The target is a 4Fe-4S dicluster domain-containing protein from the Bacteroidota/Chlorobiota group, and the binder is a small helical protein.

Target sequence: MAVLITDDCISCQACEVECPNNAIYAAGDEWLLGGDSHPALNDDHTYIAFDKCTECVGFHDEPQCIPACPSDAIVPDPDRQESNDELLAKKAKLDEIGR

Starting binder, the first reference: SRRRLERILRRARSLSDAEGLYALVEFYKIVKRRLKRDSRLRRRHRRDFDEIKRMLQNHFASLFSGRSFSVSRLIDEMERFLRAIN

Structure prediction before any mutation:
Amino acid sequence: MAVLITDDCISCQACEVECPNNAIYAAGDEWLLGGDSHPALNDDHTYIAFDKCTECVGFHDEPQCIPACPSDAIVPDPDRQESNDELLAKKAKLDEIGR
Amino acid sequence: SRRRLERILRRARSLSDAEGLYALVEFYKIVKRRLKRDSRLRRRHRRDFDEIKRMLQNHFASLFSGRSFSVSRLIDEMERFLRAIN
Repeated sequence: MAVLITDDCISCQACEVECPNNAIYAAGDEWLLGGDSHPALNDDHTYIAFDKCTECVGFHDEPQCIPACPSDAIVPDPDRQESNDELLAKKAKLDEIGR
Repeated sequence: SRRRLERILRRARSLSDAEGLYALVEFYKIVKRRLKRDSRLRRRHRRDFDEIKRMLQNHFASLFSGRSFSVSRLIDEMERFLRAIN
């Protein structure tokens, strides 16, 4: 499953440096995909741009952001289930167009 | 342990406000972990713990927006909290 950041987040951004896809953004910041800017997905705390998250498939065996979170705010998103093949395809697209 | 938590707070007072804020994340992490294991302690101190979380959130918002802030009141609240849970 994709991951999301809950309102348990203390906005420290420790998770950001662990993301190989540059998918993690500060509250209120626009997010980037292939050089294009997109509206912030959350104004209250750190957030994950879902379209850039592969659950670390293609880089690591496990999501690296989860153990970095001091408030345990990063959890599976049951509304965004993606197969391993879908995540690999997403990685290939990100490799092509830029993060 | 109480001694480790006291040491963290003492060190945070000796650092700049930004460096101190990051040191206080370690305090928060240890306390949150203890409260997760002890539901009676968590329920008894929920309001005070939520206040500490909110103060951390506000300070990080200030840090990343370039606003000035001081961690000394947060450290005082954390000391009070530490005495209350021990």

Every structure and every effect on binding described here comes from computation; none has been measured.

## Mutant 1: D50R

The first substitution replaces an acidic residue with a basic one on the binder's helix 3. In the reference, D50 makes no steady contact with the target.

D50R is predicted to be harmful, and the reference stays as it is. The model no longer places the binder on the target with any confidence, so R50 has no contacts that can be trusted. Since D50 touched nothing, the contacts do not explain the loss.

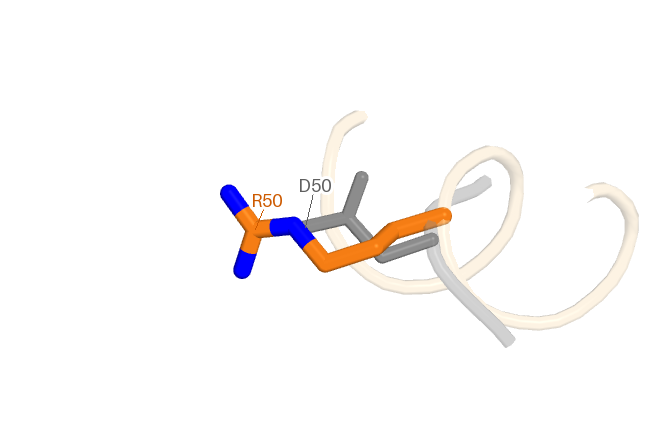
Close-up of D50R, with no target residue close enough to be drawn. Dashes in these pictures mark polar contacts in a single prediction; the text follows the consensus of the predictions, so the two can differ.

## Mutant 2: A61H

Position 61 is also on helix 3. The reference has alanine here, a small side chain with no steady contact with the target.

This substitution is predicted to be helpful, and A61H joins the reference. H61 hydrogen-bonds to the target's S11 and to the backbone of its D44. A likely reason is that histidine brings a polar ring to a place where alanine had nothing to offer these polar partners.

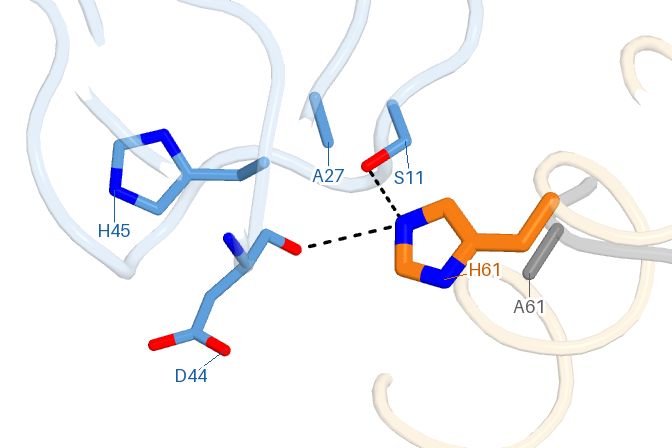
Close-up of A61H, with target residues S11, A27, D44 and H45.

## Mutant 3: F60Y

Next to H61 on helix 3, F60 packs against the target's I10, S11 and C12. Tyrosine keeps the aromatic ring and adds a hydroxyl.

F60Y is predicted to be very harmful, so F60 remains in the reference. The binder's placement becomes uncertain, and no contact of Y60 can be relied on. Perhaps the added polar group is poorly suited to a spot that phenylalanine fills with a purely nonpolar ring.

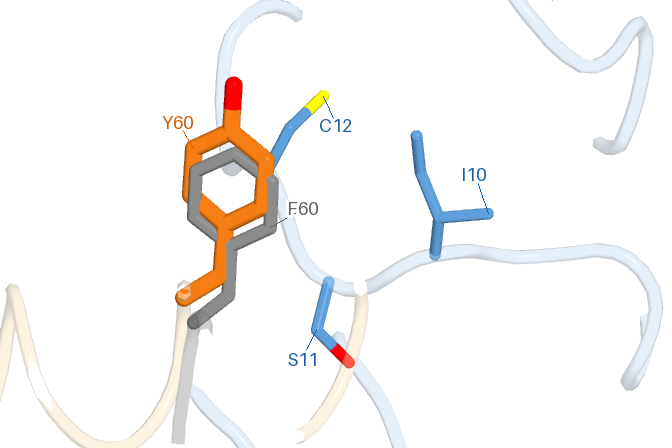
Close-up of F60Y, with target residues I10, S11 and C12.

## Mutant 4: Q57K

One turn before H61 on helix 3, the side chain of Q57 hydrogen-bonds to the backbone of the target's C9 and packs on I10. Lysine replaces this neutral side chain with a positively charged one.

The prediction is that Q57K is helpful, and the reference now carries K57. The contact with I10 survives, the hydrogen bond to C9 goes, and a salt bridge to the target's D44 appears. The gain probably reflects the attraction between opposite charges.

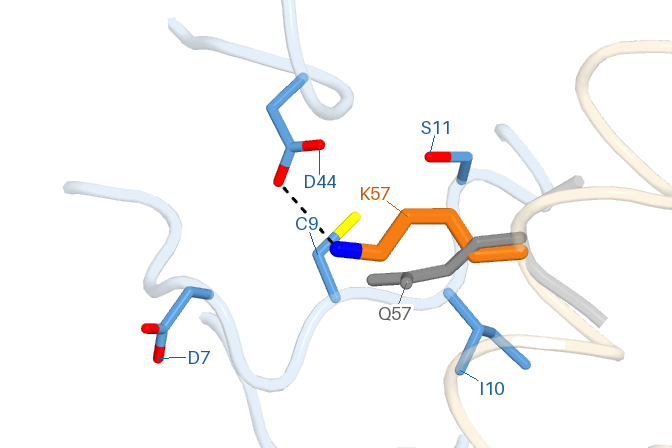
Close-up of Q57K, with target residues D7, C9, I10, S11 and D44.

## Mutant 5: K53R and K57F

Two helix 3 residues change together. K53 packs on the target's D8 and forms a salt bridge with it; K57 packs on I10 and pairs with D44. The first substitution keeps the positive charge, while the second swaps charge for an aromatic ring.

Together they are predicted to be very harmful, and neither is kept. The model finds no dependable placement for this binder. Losing the charge that faces D44 may contribute, but the pair cannot show which substitution does the damage.

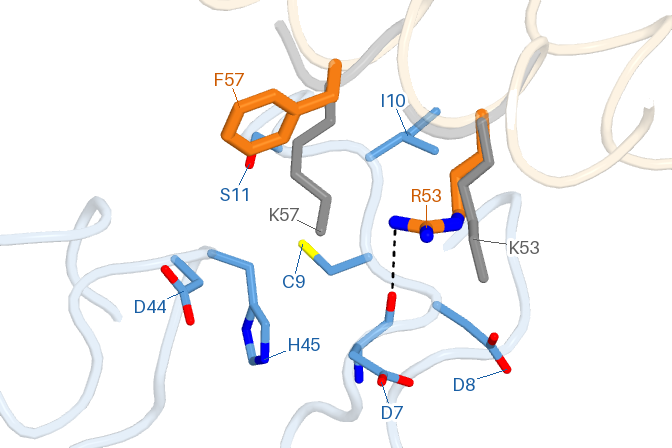
Close-up of K57F and K53R, with target residues D7, D8, C9, I10, S11, D44 and H45.

## Mutant 6: F64W

F64, further along helix 3, packs on the target's C12 and Q13. Tryptophan is larger, and its ring system can also form a hydrogen bond.

F64W is predicted to be helpful, and W64 enters the reference. The new side chain hydrogen-bonds to the backbone of S11 and still packs on Q13, although the listed contact with C12 disappears, as does one between the binder's L56 and I10. The extra hydrogen bond may outweigh those losses.

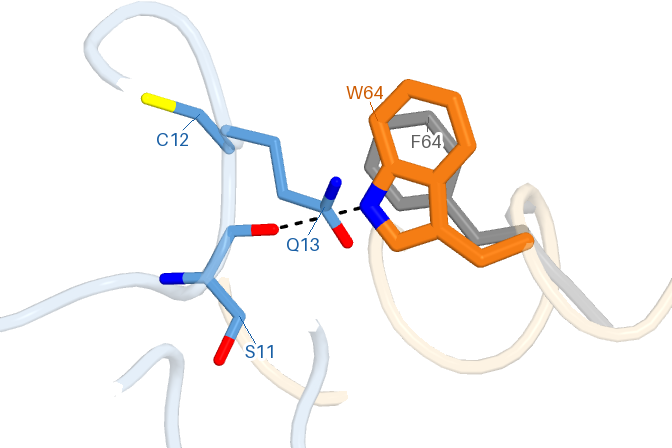
Close-up of F64W, with target residues S11, C12 and Q13.

## Mutant 7: V25A

Attention moves to helix 2, where V25 packs on the target's I10 and P70, both nonpolar. Alanine is nonpolar too, but smaller.

The substitution is predicted to be very harmful, and V25 stays. A25 makes only slight contact with I10 and P70. The binder's L56 now reaches I10, yet that does not rescue the design. The simplest inference is that alanine is too small to cover this nonpolar patch.

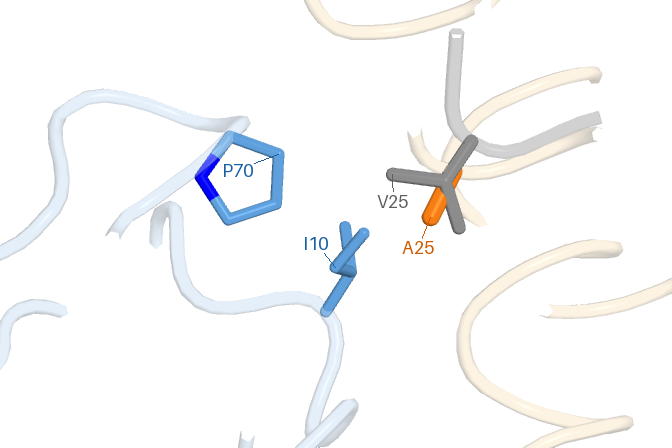
Close-up of V25A, with target residues I10 and P70.

## Mutant 8: F60Y, in the newer reference

The substitution from mutant 3 returns, now alongside K57 and W64. As before, F60 packs on the target's I10, S11 and C12.

Even in this background, F60Y is predicted to be very harmful, and the reference does not change. Y60 still packs on S11 and C12, but its contact with I10 is gone. That fits the earlier inference that a hydroxyl is unwelcome beside this nonpolar neighbor.

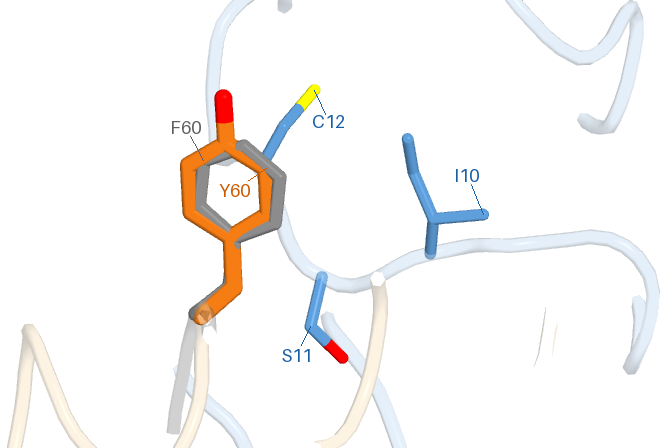
Close-up of F60Y, with target residues I10, S11 and C12.

## Mutant 9: F60M

The same phenylalanine, with its contacts to I10, S11 and C12, is now replaced by methionine, which is nonpolar and flexible but not aromatic.

F60M is predicted to be harmful, though less severely than F60Y, and F60 is retained. M60 keeps S11 and C12 but not I10, which the binder's L56 now touches instead. Being nonpolar is apparently not enough; the flat, rigid ring seems to matter as well.

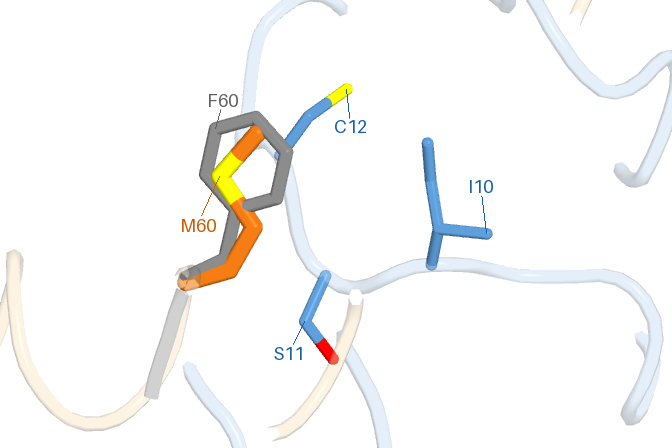
Close-up of F60M, with target residues I10, S11 and C12.

## Mutant 10: V25Q

Back on helix 2, V25 packs on the target's I10 and P70. Glutamine is longer than valine, and polar.

This, too, is predicted to be very harmful, leaving V25 in place. Q25 packs on P70 and C12 but loses I10. A polar side chain is probably a poor match for this nonpolar patch, even when it is long enough to reach it.

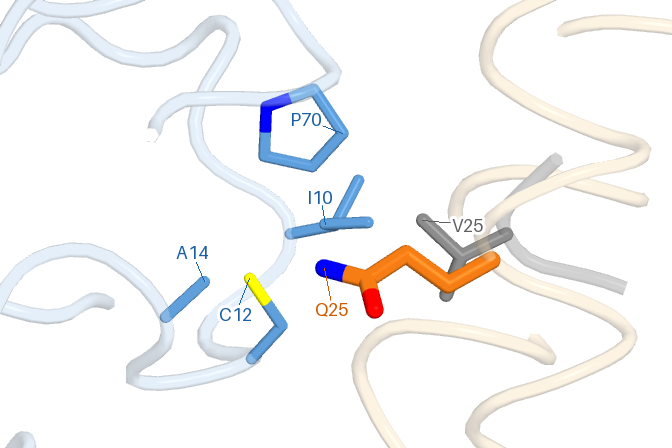
Close-up of V25Q, with target residues I10, C12, A14 and P70.

## Mutant 11: K57R

K57 packs on the target's I10 and forms a salt bridge with D44. Arginine carries the same charge on a bulkier end group.

Despite that similarity, K57R is predicted to be very harmful, and K57 stays. The binder settles differently on the target: R57 hydrogen-bonds to the backbone of I10 and packs on S11 and C12, with no salt bridge to D44. Positive charge alone, it seems, does not satisfy this position; size and shape may count too.

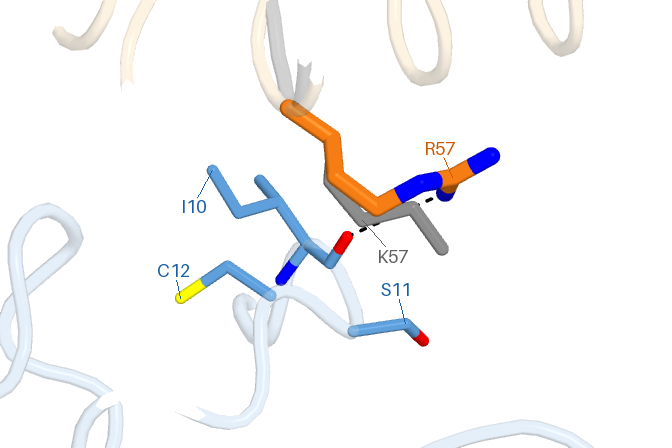
Close-up of K57R, the old binder laid onto the new pose, with target residues I10, S11 and C12.

## Mutant 12: K57R and S65E

K57R appears again, this time with S65E, which puts an acidic residue near the end of helix 3. K57 has the contacts just described; S65 has no steady contact with the target.

The pair is predicted to be very harmful, and neither substitution is adopted. The binder shifts, R57 packs on S11 and C12, and E65 still touches nothing steadily. On helix 2, V25 trades I10 for S71, while K29 and K32 lose their packing on P70 and S71. K57R alone fared just as badly in kind, so the effect of S65E remains unknown.

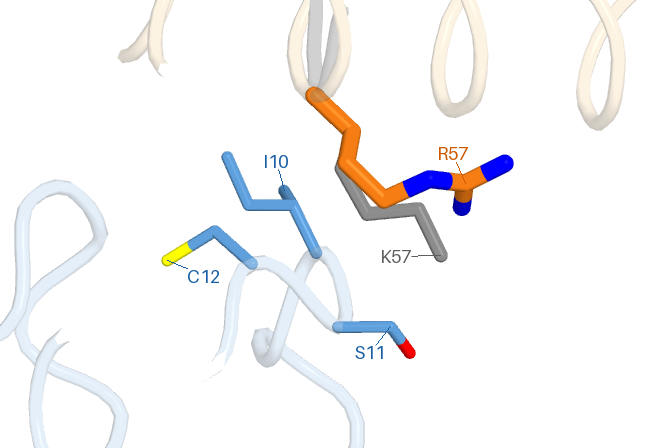
Close-up of K57R, the old binder laid onto the new pose, with target residues I10, S11 and C12.

## Mutant 13: Y28M

Y28, on helix 2, packs on the target's I10 and S71. Methionine removes both the aromatic ring and the hydroxyl.

Y28M is predicted to be very harmful, and Y28 is kept. Yet M28 still packs on I10 and S71 and adds P70, while the binder's L56 gains I10. The contacts therefore do not explain the result, a reminder that a longer contact list need not mean a better design.

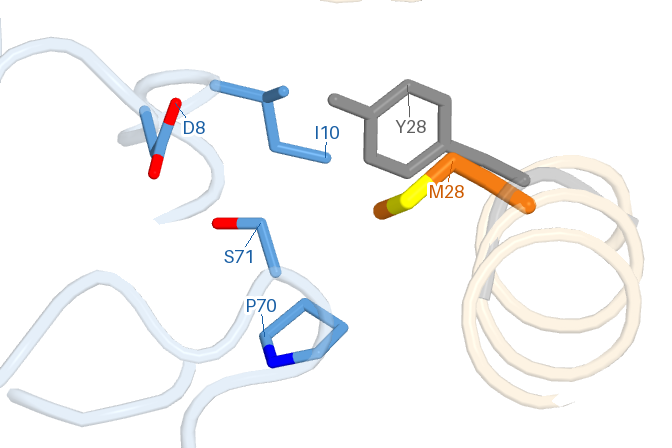
Close-up of Y28M, with target residues D8, I10, P70 and S71.

## Mutant 14: Y28T and K57Y

This double mutant changes both helices. Y28 packs on the target's I10 and S71; K57 packs on I10 and pairs with D44. Threonine is much smaller than tyrosine, and the new tyrosine at 57 lacks lysine's charge.

The combination is predicted to be very harmful, and the reference stands. No trustworthy placement emerges. Lost aromatic bulk at 28 and lost charge at 57 are both plausible causes, but the pair does not separate them.

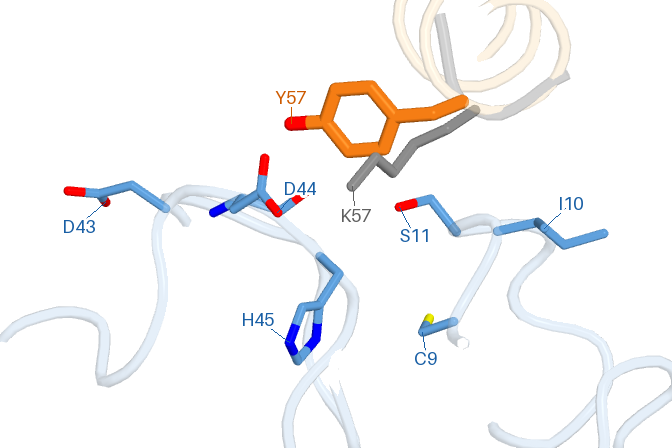
Close-up of K57Y, the variant laid onto the earlier design's pose, with target residues C9, I10, S11, D43, D44 and H45.

## Mutant 15: K32L and K53H

Two lysines change. On helix 2, K32 packs on the target's D8 and S71. On helix 3, K53 forms a salt bridge with D8 and hydrogen-bonds to the backbone of D7.

Together the substitutions are predicted to be very helpful, and both enter the reference. L32 packs on S71, and H53 hydrogen-bonds to the backbone of D8 and C9. Elsewhere, the binder's K36 forms a salt bridge with D72, and L56 packs on I10. These new contacts may compensate for the lost salt bridge, but the credit cannot be divided between the two substitutions.

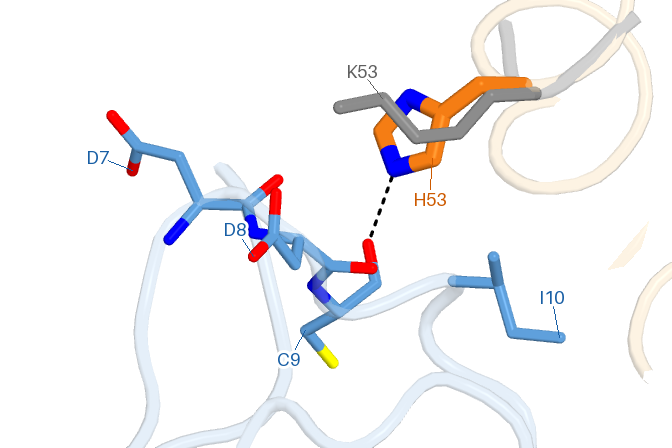
Close-up of K53H, with target residues D7, D8, C9 and I10.

## Mutant 16: L32R

The new L32 on helix 2 packs on the target's S71. Arginine restores a positive charge there.

L32R is predicted to be harmless, with no clear gain, so the reference keeps L32. R32 packs on S71 and D72, hydrogen-bonds to the backbone of S71 and forms a salt bridge with D72. Meanwhile, H53 gains packing on I10 and L56 loses it. The added polar contacts may simply be offset by the cost of ordering a long, charged side chain.

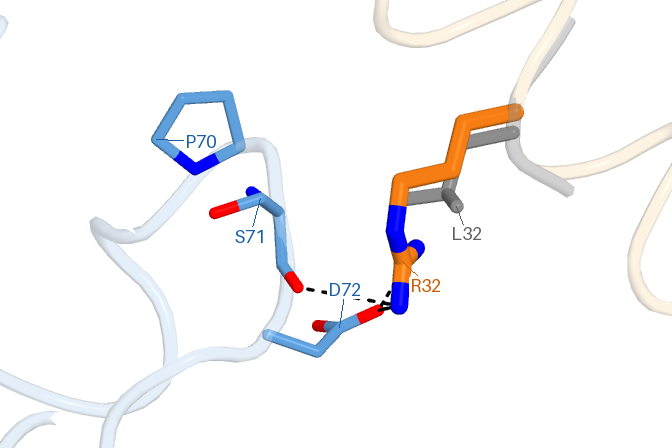
Close-up of L32R, with target residues P70, S71 and D72.

## The best design and its lessons

The best design is the reference that emerged from mutant 15. It carries A61H, Q57K, F64W, K32L and K53H, and is predicted to be a far better binder than the starting design.

Final binder: SRRRLERILRRARSLSDAEGLYALVEFYKIVLRRLKRDSRLRRRHRRDFDEIHRMLKNHFHSLWSGRSFSVSRLIDEMERFLRAIN

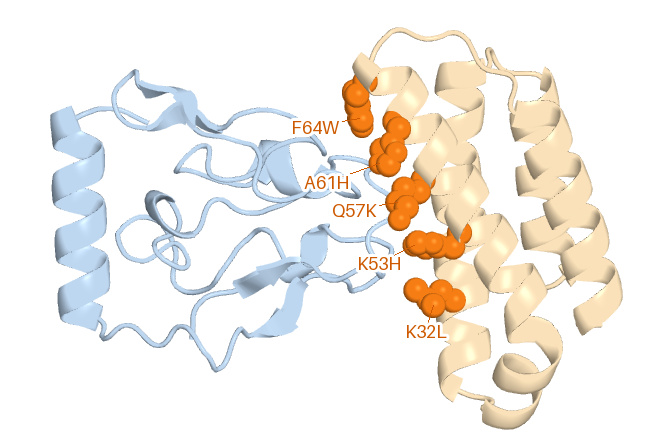
The whole final complex, with the target in pale blue, the binder in pale orange and the side chains that differ from the start as orange spheres.

The predictions favor a nonpolar center with polar and charged contacts around it. At the center, the target's I10 and P70 want V25: alanine and glutamine both do badly. F60 should stay phenylalanine, since tyrosine and methionine both lose I10 and rank lower. Y28 is also best kept, although the contacts do not say why methionine fails.

Around that center, K57 suits D44 better than glutamine does, and arginine is no substitute despite its charge. H61 and W64 each help when changed alone, adding hydrogen bonds around S11. H53 looks favorable, but it was tested only together with L32. Position 32 appears tolerant, as leucine and arginine come out about equal.

The predictions also advise against D50R, even though D50 touches nothing. A design for this target should therefore protect its nonpolar core first, then match the surrounding acidic residues and exposed backbone, checking each substitution by itself wherever possible.